# An antibody Fv against bacterial diaminopimelate epimerase

The target was a bacterial diaminopimelate epimerase, possibly a single domain of it.

Target sequence: MKLKMIDVEKIEEYDDHLFLNTGSPHYVKFVDDVQKVDVFNKGKEIRNSEKYKSEGTNVNFVSLEENGISVRTYERGVEDETFSCGTGSVASAIAFYKTNNISYSKIPIKTLGGNLEVSFKEKENKYTEVFLKGPAKLVFKGEMVI

Starting design: VH: QVQLVQSGAEVKKPGSSVKVSCKASGGDIEYFLISWVRQAPGQGLEWMGWIGPGYGSTNYAQKFQGRVIITADESSNTAYMELNSLKSEDTAVYYCAKLGYYGGGGGGGGGGYSREIWGQGTMVTVSS VL: DIVLTQTPLSLPVSLGDQASISCRSSQSLLNSNGNTWLHWYLQKPGQSPKLLIYKVSNRASGVPDRFSGSGSGTDFTLKISRVEAEDLGVYFCSQNVGKDFYTFGAGTKLELK

Predicted starting complex, target first:
């Protein structure tokens, strides 16, 4: 299953995270090991921080894999960790691409709910032809949670 | 854990070709960007090119354009680098590597990097 | 291609010394996204290179804080505040400002006096 996602243009880069909108707002933070993160409490803290409390944000914690990334997400609206977040996986893949200055843009994503893949084209910091690929259950569930 | 194991040393004459193999274990080579880097005796590292994930693209350093061919074979889980029209200046240790990735621009709390994986190197000697 | 020039090529030290290694680029390593794509590696004898510092000043995982990187534009420095025996080897700067197109400096050999 391959789902077309919106174009992405504005990416804010901070010392400790990136922020972008991939259909909803996403805070993306790289960590050593996503399995050691208290996603509920840390996600809730960031979601309700002074900068993000009024509009909210999904909070993605990302660790590096040998051939992609692992992602755990605290979802705005759910106000809890979810098994996978489609727009969060897109945001995390774009953040990974941008922080590594790489020429390829097909990124494997491991989530609690299973494995996804994000692809896109990038020109002058604009991301187009953004696709989320994976089992229908995972792609459909992520889209619905948006 | 992923490992890259390269073929053995070779002695070649000028004008000939060499093809170095790089076999992956502990992971499918299809999912890695594999770079080739060489190091002449007593010299620094010189990047030659890469083959991208899914075997969909290659990129070669300008110095080697037209002389180097990088390929991969999923059935044997092996990448290859072929260097043609060898010259004495091509004498070097040739490495295959999965170069590392970095966490964030200023990632807090140890965003770290994905560890690089290098083959053991293959000595290619070009002499008449 | 972008040329990286390291100085010195050989740096004799005593253990406990402070060490400083320079890398100069033929053109800016700052790209349009605001990042500077200069990295430092250490290659110990008989080993492949290992990443120490990425994007000028970020230490790779497990790298001690006695290593620090600095610089901007075309001029960069790696400093070791107190050299230990495990720090001996050849240090390379590297860049990939052109997206997966890499060049490396010639190396600086850190060795005992």
């Amino acid at each position: 299953m391959k789902l077309k996602m919106i174009d992405v243009e504005k990416i804010e880069e901070y010392d400790d995270h990136l922020f972008l909108n991939t259909g909803s707002p996403h805070y993306v933070k790289f960590v050593d090991d996503v399995q050691k993160v208290d996603v509920f409490n840390k996600g809730k803290e960031i979601r309700n921080s002074e900068k993000y409390k009024s509009e909210g944000t999904n909070v993605n914690f990302v660790s590096l894999e040998e051939n992609g990334i692992s992602v755990r997400t605290y979802e705005r609206g759910v106000e809890d960790e979810t098994f996978s977040c489609g727009t969060g996986s897109v945001a995390s893949a774009i953040a990974f691409y941008k922080t590594n200055n790489i020429s390829y843009s097909k990124i494997p994503i491991k989530t609690l709910g299973g494995n996804l893949e994000v692809s896109f084209k990038e020109k002058e910091n604009k991301y187009t032809e953004v696709f989320l690929k994976g089992p229908a259950k995972l792609v459909f569930k992520g889209e619905m949670v948006i | 854990q992923v490992q890259l194991v390269q073929s053995g040393a070779e002695v070649k004459k000028p004008g000939s070709s060499v093809k170095v193999s790089c076999k992956a274990s502990g992971g499918d080579i299809e999912y890695f960007l594999i770079s080739w880097v060489r190091q002449a005796p007593g010299q620094g590292l010189e990047w030659m090119g890469w083959i991208g994930p899914g075997y969909g693209s290659t990129n070669y350093a300008q110095k080697f354009q037209g002389r180097v061919i990088i390929t991969a074979d999923e059935s044997s889980n092996t990448a290859y680098m072929e260097l043609n029209s060898l010259k004495s200046e091509d004498t070097a240790v040739y490495y295959c590597a999965k170069l590392g990735y970095y966490g964030g621009g200023g990632g807090g709390g140890g965003g770290g990097y994905s560890r690089e994986i290098w083959g053991q190197g293959t000595m290619v000697t070009v002499s008449s | 291609d972008i040329v990286l020039t390291q100085t010195p090529l050989s740096l004799p030290v005593s253990l406990g010394d402070q060490a400083s290694i320079s890398c100069r680029s033929s053109q800016s390593l700052l790209n349009s996204n605001g990042n500077t794509w200069l990295h430092w590696y250490l290659q110990k004898p008989g080993q492949s290179p290992k990443l120490l510092i990425y994007k000028v000043s970020n230490r790779a995982s497990g790298v001690p804080d006695r290593f620090s990187g600095s610089g901007s534009g075309t001029d960069f420095t790696l400093k070791i505040s107190r050299v230990e025996a495990e720090d001996l080897g050849v240090y390379f700067c590297s860049q990939n400002v052109g997206k997966d197109f890499y060049t490396f400096g010639a190396g600086t050999k850190l060795e005992l006096k």

All structures and binding changes described here came from computational prediction, with nothing measured in the lab. Numbering runs sequentially along each chain, without an antibody scheme, and binder residues are marked VH or VL.

The starting Fv sat across two target loops. At one, VH Tyr31 and Phe32 rested on Asn67, while VH Arg115 formed a salt bridge with Glu66. The other, running from Asn100 through Tyr104, was held by VH Tyr101, VL Trp37 and CDR-L3. Each round mutated the template, the best design up to that point, and was compared with it.

## The heavy-chain loops and their light-chain neighbours

Round 1, VH F32Q/L33E/Y55D/Y113Q, was predicted to strengthen binding greatly. VH Tyr113 had only grazed the target's Leu64, whereas glutamine packed there and hydrogen-bonded to the backbone of Val31 and Asp32. VH positions 32 and 33 gave up their packing on Asn67 and Tyr104, and position 55 stayed out of contact. No single mutation could be credited, and all four entered the template.

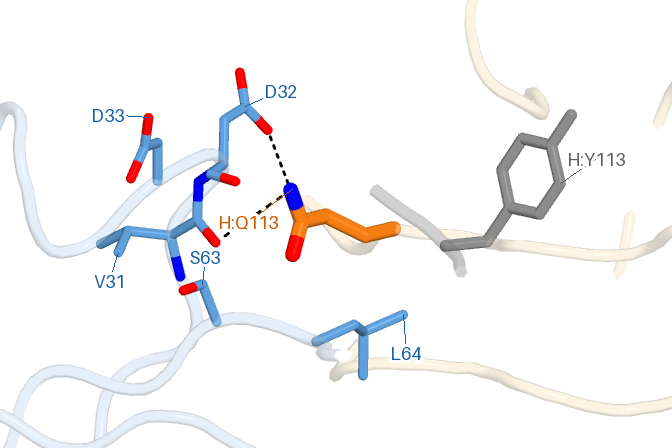
VH Y113Q near Val31, Asp32 and Leu64, with the old side chain gray, the new one orange and target residues blue. Throughout, dashed lines are the polar contacts of just the one model drawn; only those that persist from model to model count as bonds in the text.

Round 2 combined VH Y101D/Y102H/G107L with VL N33D and came out far behind in the prediction. The model could not place the variant reliably. VH Tyr101 had lain against the target's Leu64 and Phe96, a hydrophobic patch probably ill-suited to aspartate. VL Asn33 had bonded to the backbone of Lys98, and aspartate lacks its side-chain donor.

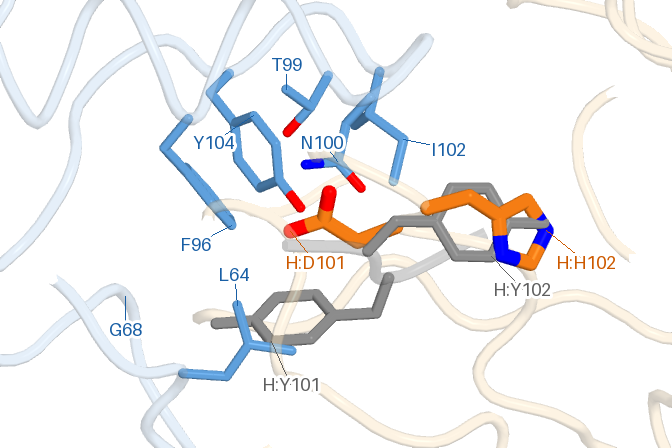
VH Y101D/Y102H overlaid on the earlier pose, near Leu64, Phe96 and Asn100.

In round 3, VH Q32L/E33L/Q113S was predicted to bind worse. Neither leucine found anything to pack on. VH Ser113, probably too short, lost glutamine's hold on the target's Val31 and Asp32 and merely brushed Leu64.

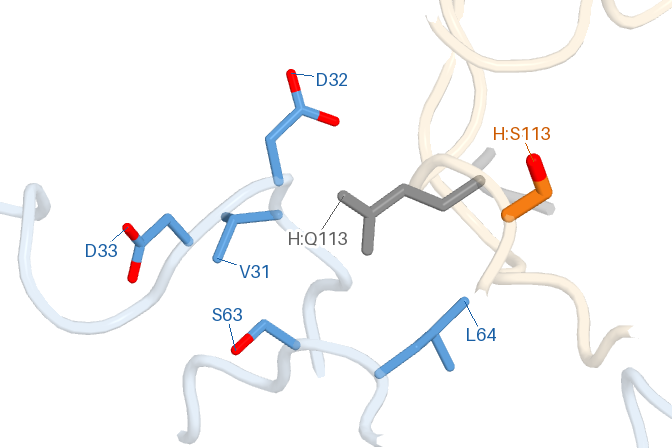
VH Q113S beside Val31, Asp32 and Leu64.

VH Y31F/L99A with VL K99L, in round 4, was much less likely to bind, by the model. No dependable pose emerged. VL Lys99 had formed a salt bridge with the target's Glu122 and a hydrogen bond to Tyr97, neither possible for leucine. VH Leu99 had no steady target contact, but may have supported its loop.

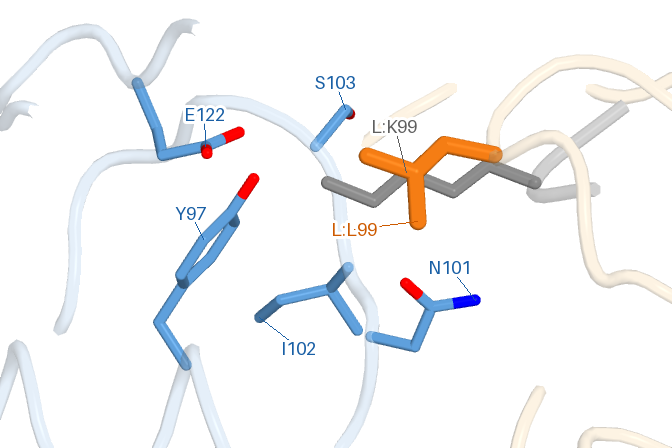
VL K99L near Tyr97, Asn101 and Glu122.

Round 5 tried VH E30K/G54L/Y102R, which was predicted to destabilize the complex severely. Its placement was uncertain. VH Glu30 had paired with the target's Lys106, so lysine plausibly turned attraction into repulsion. Arginine also replaced a ring that had packed on Asn100.

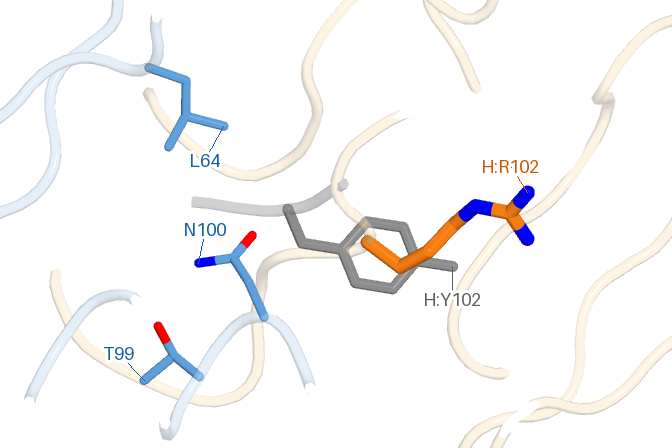
VH Y102R near Leu64, Thr99 and Asn100.

Round 6 paired VH E30W/P53I with VL W37Y and was predicted to weaken binding. The salt bridge to the target's Lys106 disappeared, as did VH Pro53's packing on Tyr104. VL Trp37 had covered Thr99, Asn100 and Asn101. The smaller tyrosine packed only on Asn101, though it gained a bond to the backbone of Lys98.

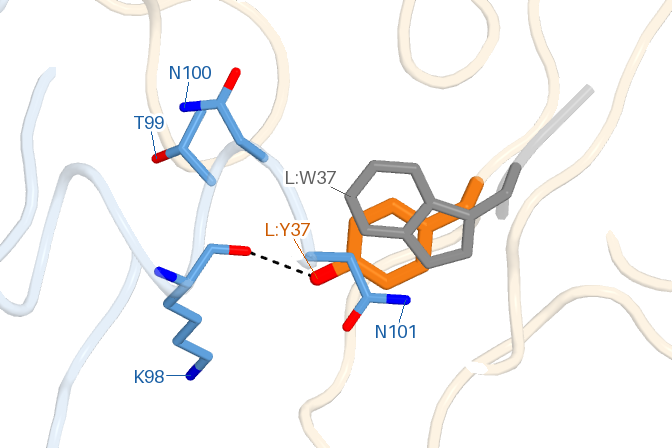
VL W37Y beside Lys98, Thr99, Asn100 and Asn101.

In round 7, VH G103V/Q113Y with VL N31L/K55Q fell far behind in the prediction. The model settled on no trustworthy arrangement. VH Gly103 had sat near the target's Phe30, Leu64 and Thr99, perhaps without room for valine. The mutations also replaced VL Lys55 and VH Gln113, both bonded to target backbone, so the cause remained open.

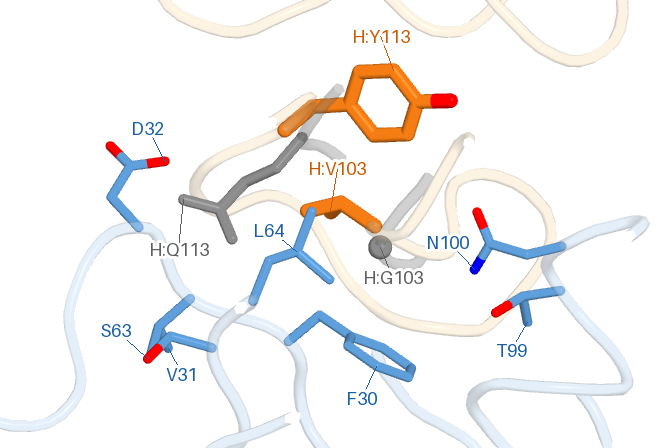
VH Q113Y/G103V near Phe30, Val31, Asp32 and Thr99.

## The glycine run of CDR-H3

Round 8, VH G104L/G108L/G109E with VL W37R, was predicted to bind much worse. There was no reliable pose to inspect. VH Gly109 had made backbone-to-backbone hydrogen bonds with the target's Tyr14 and Phe30, a close approach that side chains could plausibly obstruct. The broad ring of VL Trp37 was also removed.

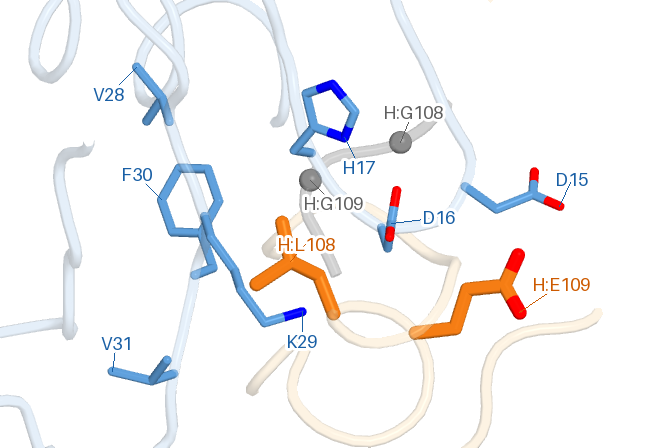
VH G109E/G108L overlaid on the earlier pose, near Asp15, His17 and Phe30.

VH G100H/G107R/G108M, in round 9, was predicted to weaken binding sharply. Yet each new side chain found partners: histidine bonded to the backbone of the target's Asn100 and Asn101, arginine paired with Glu13, and methionine packed on His17, Leu18, Phe30 and Thr99. The pose shifted, however, and VH Tyr101 lost Leu64 and Glu65. The local gains apparently cost the wider fit.

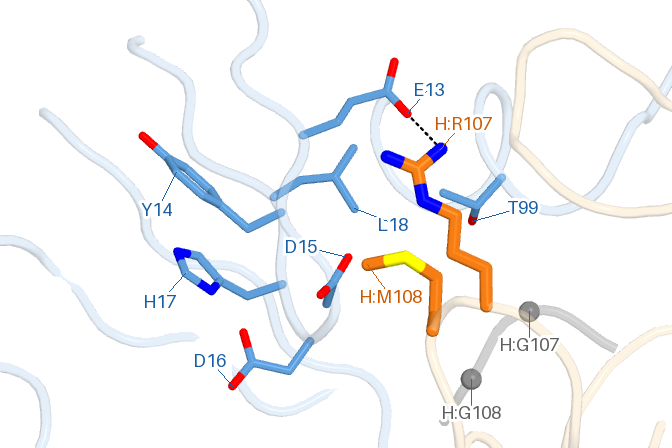
VH G108M/G107R near Glu13, His17 and Leu18, with the old binder overlaid on the new pose.

Round 10 introduced VH E33L/G108S/G110S and came out behind in the prediction. None of the new residues held a steady contact, and VH Gly110's backbone bond to the target's Asp15 was lost. Even serine may have been too much for this loop, although E33L, shared with round 3, could also have contributed.

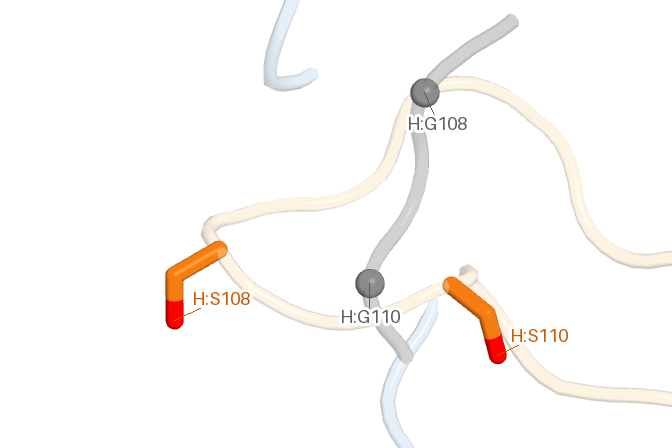
VH G108S/G110S, with the old binder overlaid on the new pose and no target residue close enough to draw.

## Around Asn101 and the end of CDR-H3

In round 11, VH G26A/S114G with VL N31T/N96A was far less likely to bind, by the model. VL Asn96's backbone bond to the target's Asn101 disappeared, and VH Gly109 let go of Tyr14 and Phe30. The other three mutated residues had made only glancing contacts, so an effect on loop shape seemed possible.

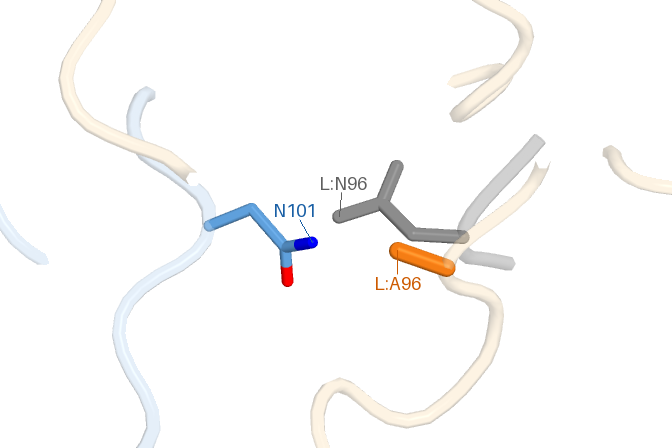
VL N96A beside Asn101.

Round 12, VL S32T/W37N/V97Q, was predicted to destabilize the complex greatly. The model left the pose unresolved. VL Ser32 and Val97 had bonded through their backbones to the target's Asn125 and Asn101, respectively. Asparagine was probably too small to replace tryptophan's cover over Thr99 through Asn101.

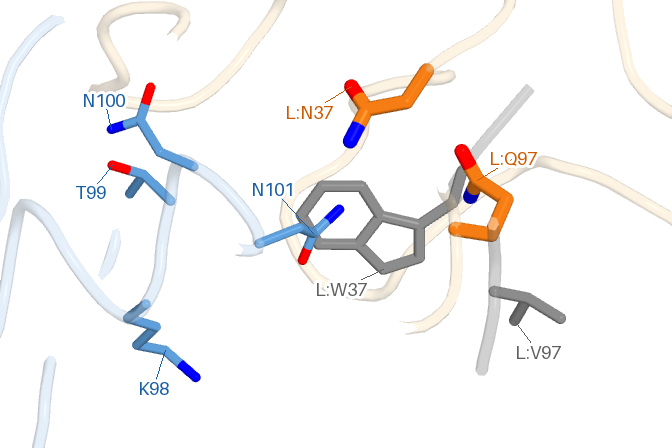
VL W37N/V97Q near Lys98, Thr99, Asn100 and Asn101.

Round 13 combined VH Y102F/Q113Y with VL G98N and was predicted to bind better. VH Phe102 kept its contacts with the target's Asn100 and added a backbone bond to Thr99. VH Tyr113 traded glutamine's hydrogen bonds for packing across Phe30, Val31 and Asp32, suggesting that Q113Y alone did not explain round 7. VL Asn98 only skimmed Asn101, while nearby VL Asp100 gained contacts with Ser103. All three mutations joined the template, their separate contributions unknown.

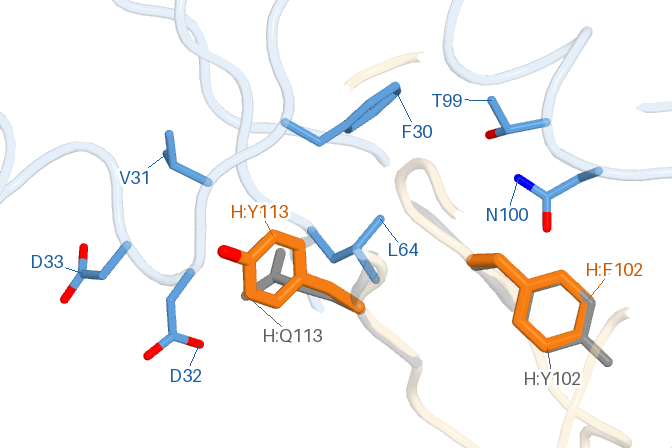
VH Q113Y/Y102F near Phe30, Val31, Asp32, Thr99 and Asn100.

In round 14, VH Y101F/S114T with VL S32G/D100N came out far behind in the prediction. Lacking a hydroxyl, VH Phe101 still packed on the target's Leu64 and Phe96 but lost the bond to Glu65's backbone. VL Asn100 kept only a bond to Ser103 from aspartate's network. The salt bridge from VH Arg115 to Glu66 also went.

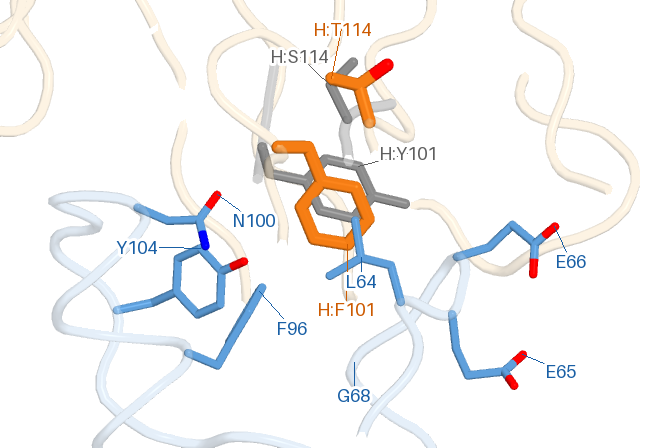
VH Y101F/S114T near Leu64, Glu65 and Phe96.

Round 15, VH Y31N/R115Y with VL N35Q/D100S, was predicted to weaken binding. VH Asn31 lost tyrosine's packing on the target's Asn67, Lys106 and Pro108 and its bond to Glu117. VH Tyr115 packed on Leu64 through Glu66 but could not form a salt bridge. VL Gln35 switched from Lys98 to Glu13, and VL Ser100 retained only a bond to Ser103's backbone.

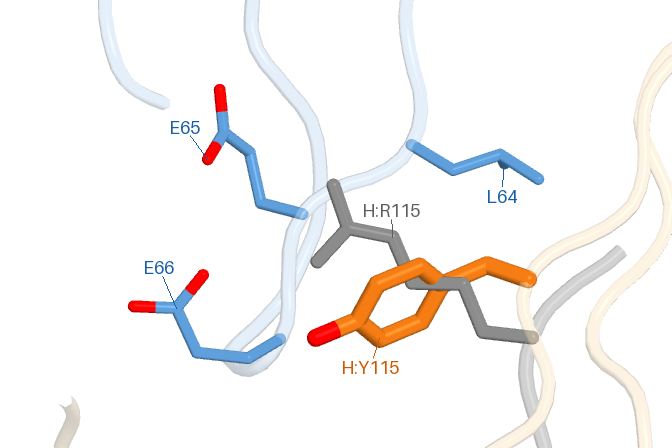
VH R115Y beside Leu64, Glu65 and Glu66.

## The design and its epitope

The best design came from round 13. It differed from the start by VH F32Q/L33E/Y55D/Y102F and VL G98N, with VH position 113 back at tyrosine. It was predicted to bind far better than the start, with a confidently modelled interface in which VH Gln32 bonded to the target's Glu66 and Asn67, and VH Glu33 to Tyr104.

Final design: VH: QVQLVQSGAEVKKPGSSVKVSCKASGGDIEYQEISWVRQAPGQGLEWMGWIGPGDGSTNYAQKFQGRVIITADESSNTAYMELNSLKSEDTAVYYCAKLGYFGGGGGGGGGGYSREIWGQGTMVTVSS VL: DIVLTQTPLSLPVSLGDQASISCRSSQSLLNSNGNTWLHWYLQKPGQSPKLLIYKVSNRASGVPDRFSGSGSGTDFTLKISRVEAEDLGVYFCSQNVNKDFYTFGAGTKLELK

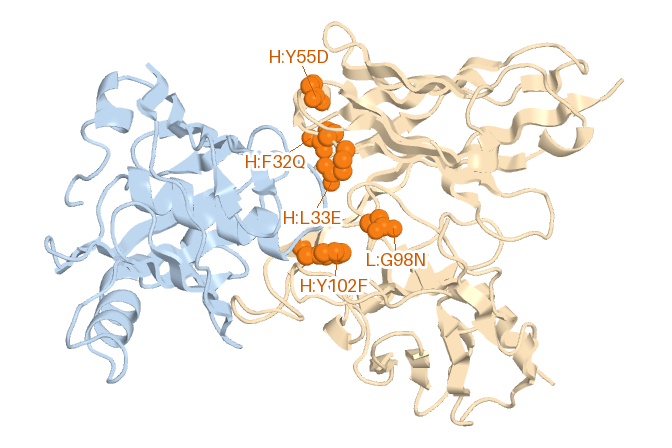
The final complex, with the target pale blue, the binder pale orange and side chains that differ from the start as orange spheres.

Because every round changed several residues, preferences at single positions remained inferences. The predictions favored aromatic cover from VH Tyr101 on the target's Leu64 and Phe96, VH Tyr31 on Lys106 and Pro108, and VL Trp37 on Thr99 through Asn101. They favored phenylalanine or tyrosine at VH 102, tyrosine or glutamine at VH 113, and polar residues at VH 32 and 33. Favored designs also kept VH Glu30 opposite Lys106, VH Arg115 opposite Glu66, and VL Lys99 and Asp100 along Asn101 through Ser103.

By the model, the things to avoid were removing those charges, shrinking the aromatic anchors and adding side chains to CDR-H3's glycine run, whose backbone paired with the target's Tyr14 through His17 and Phe30.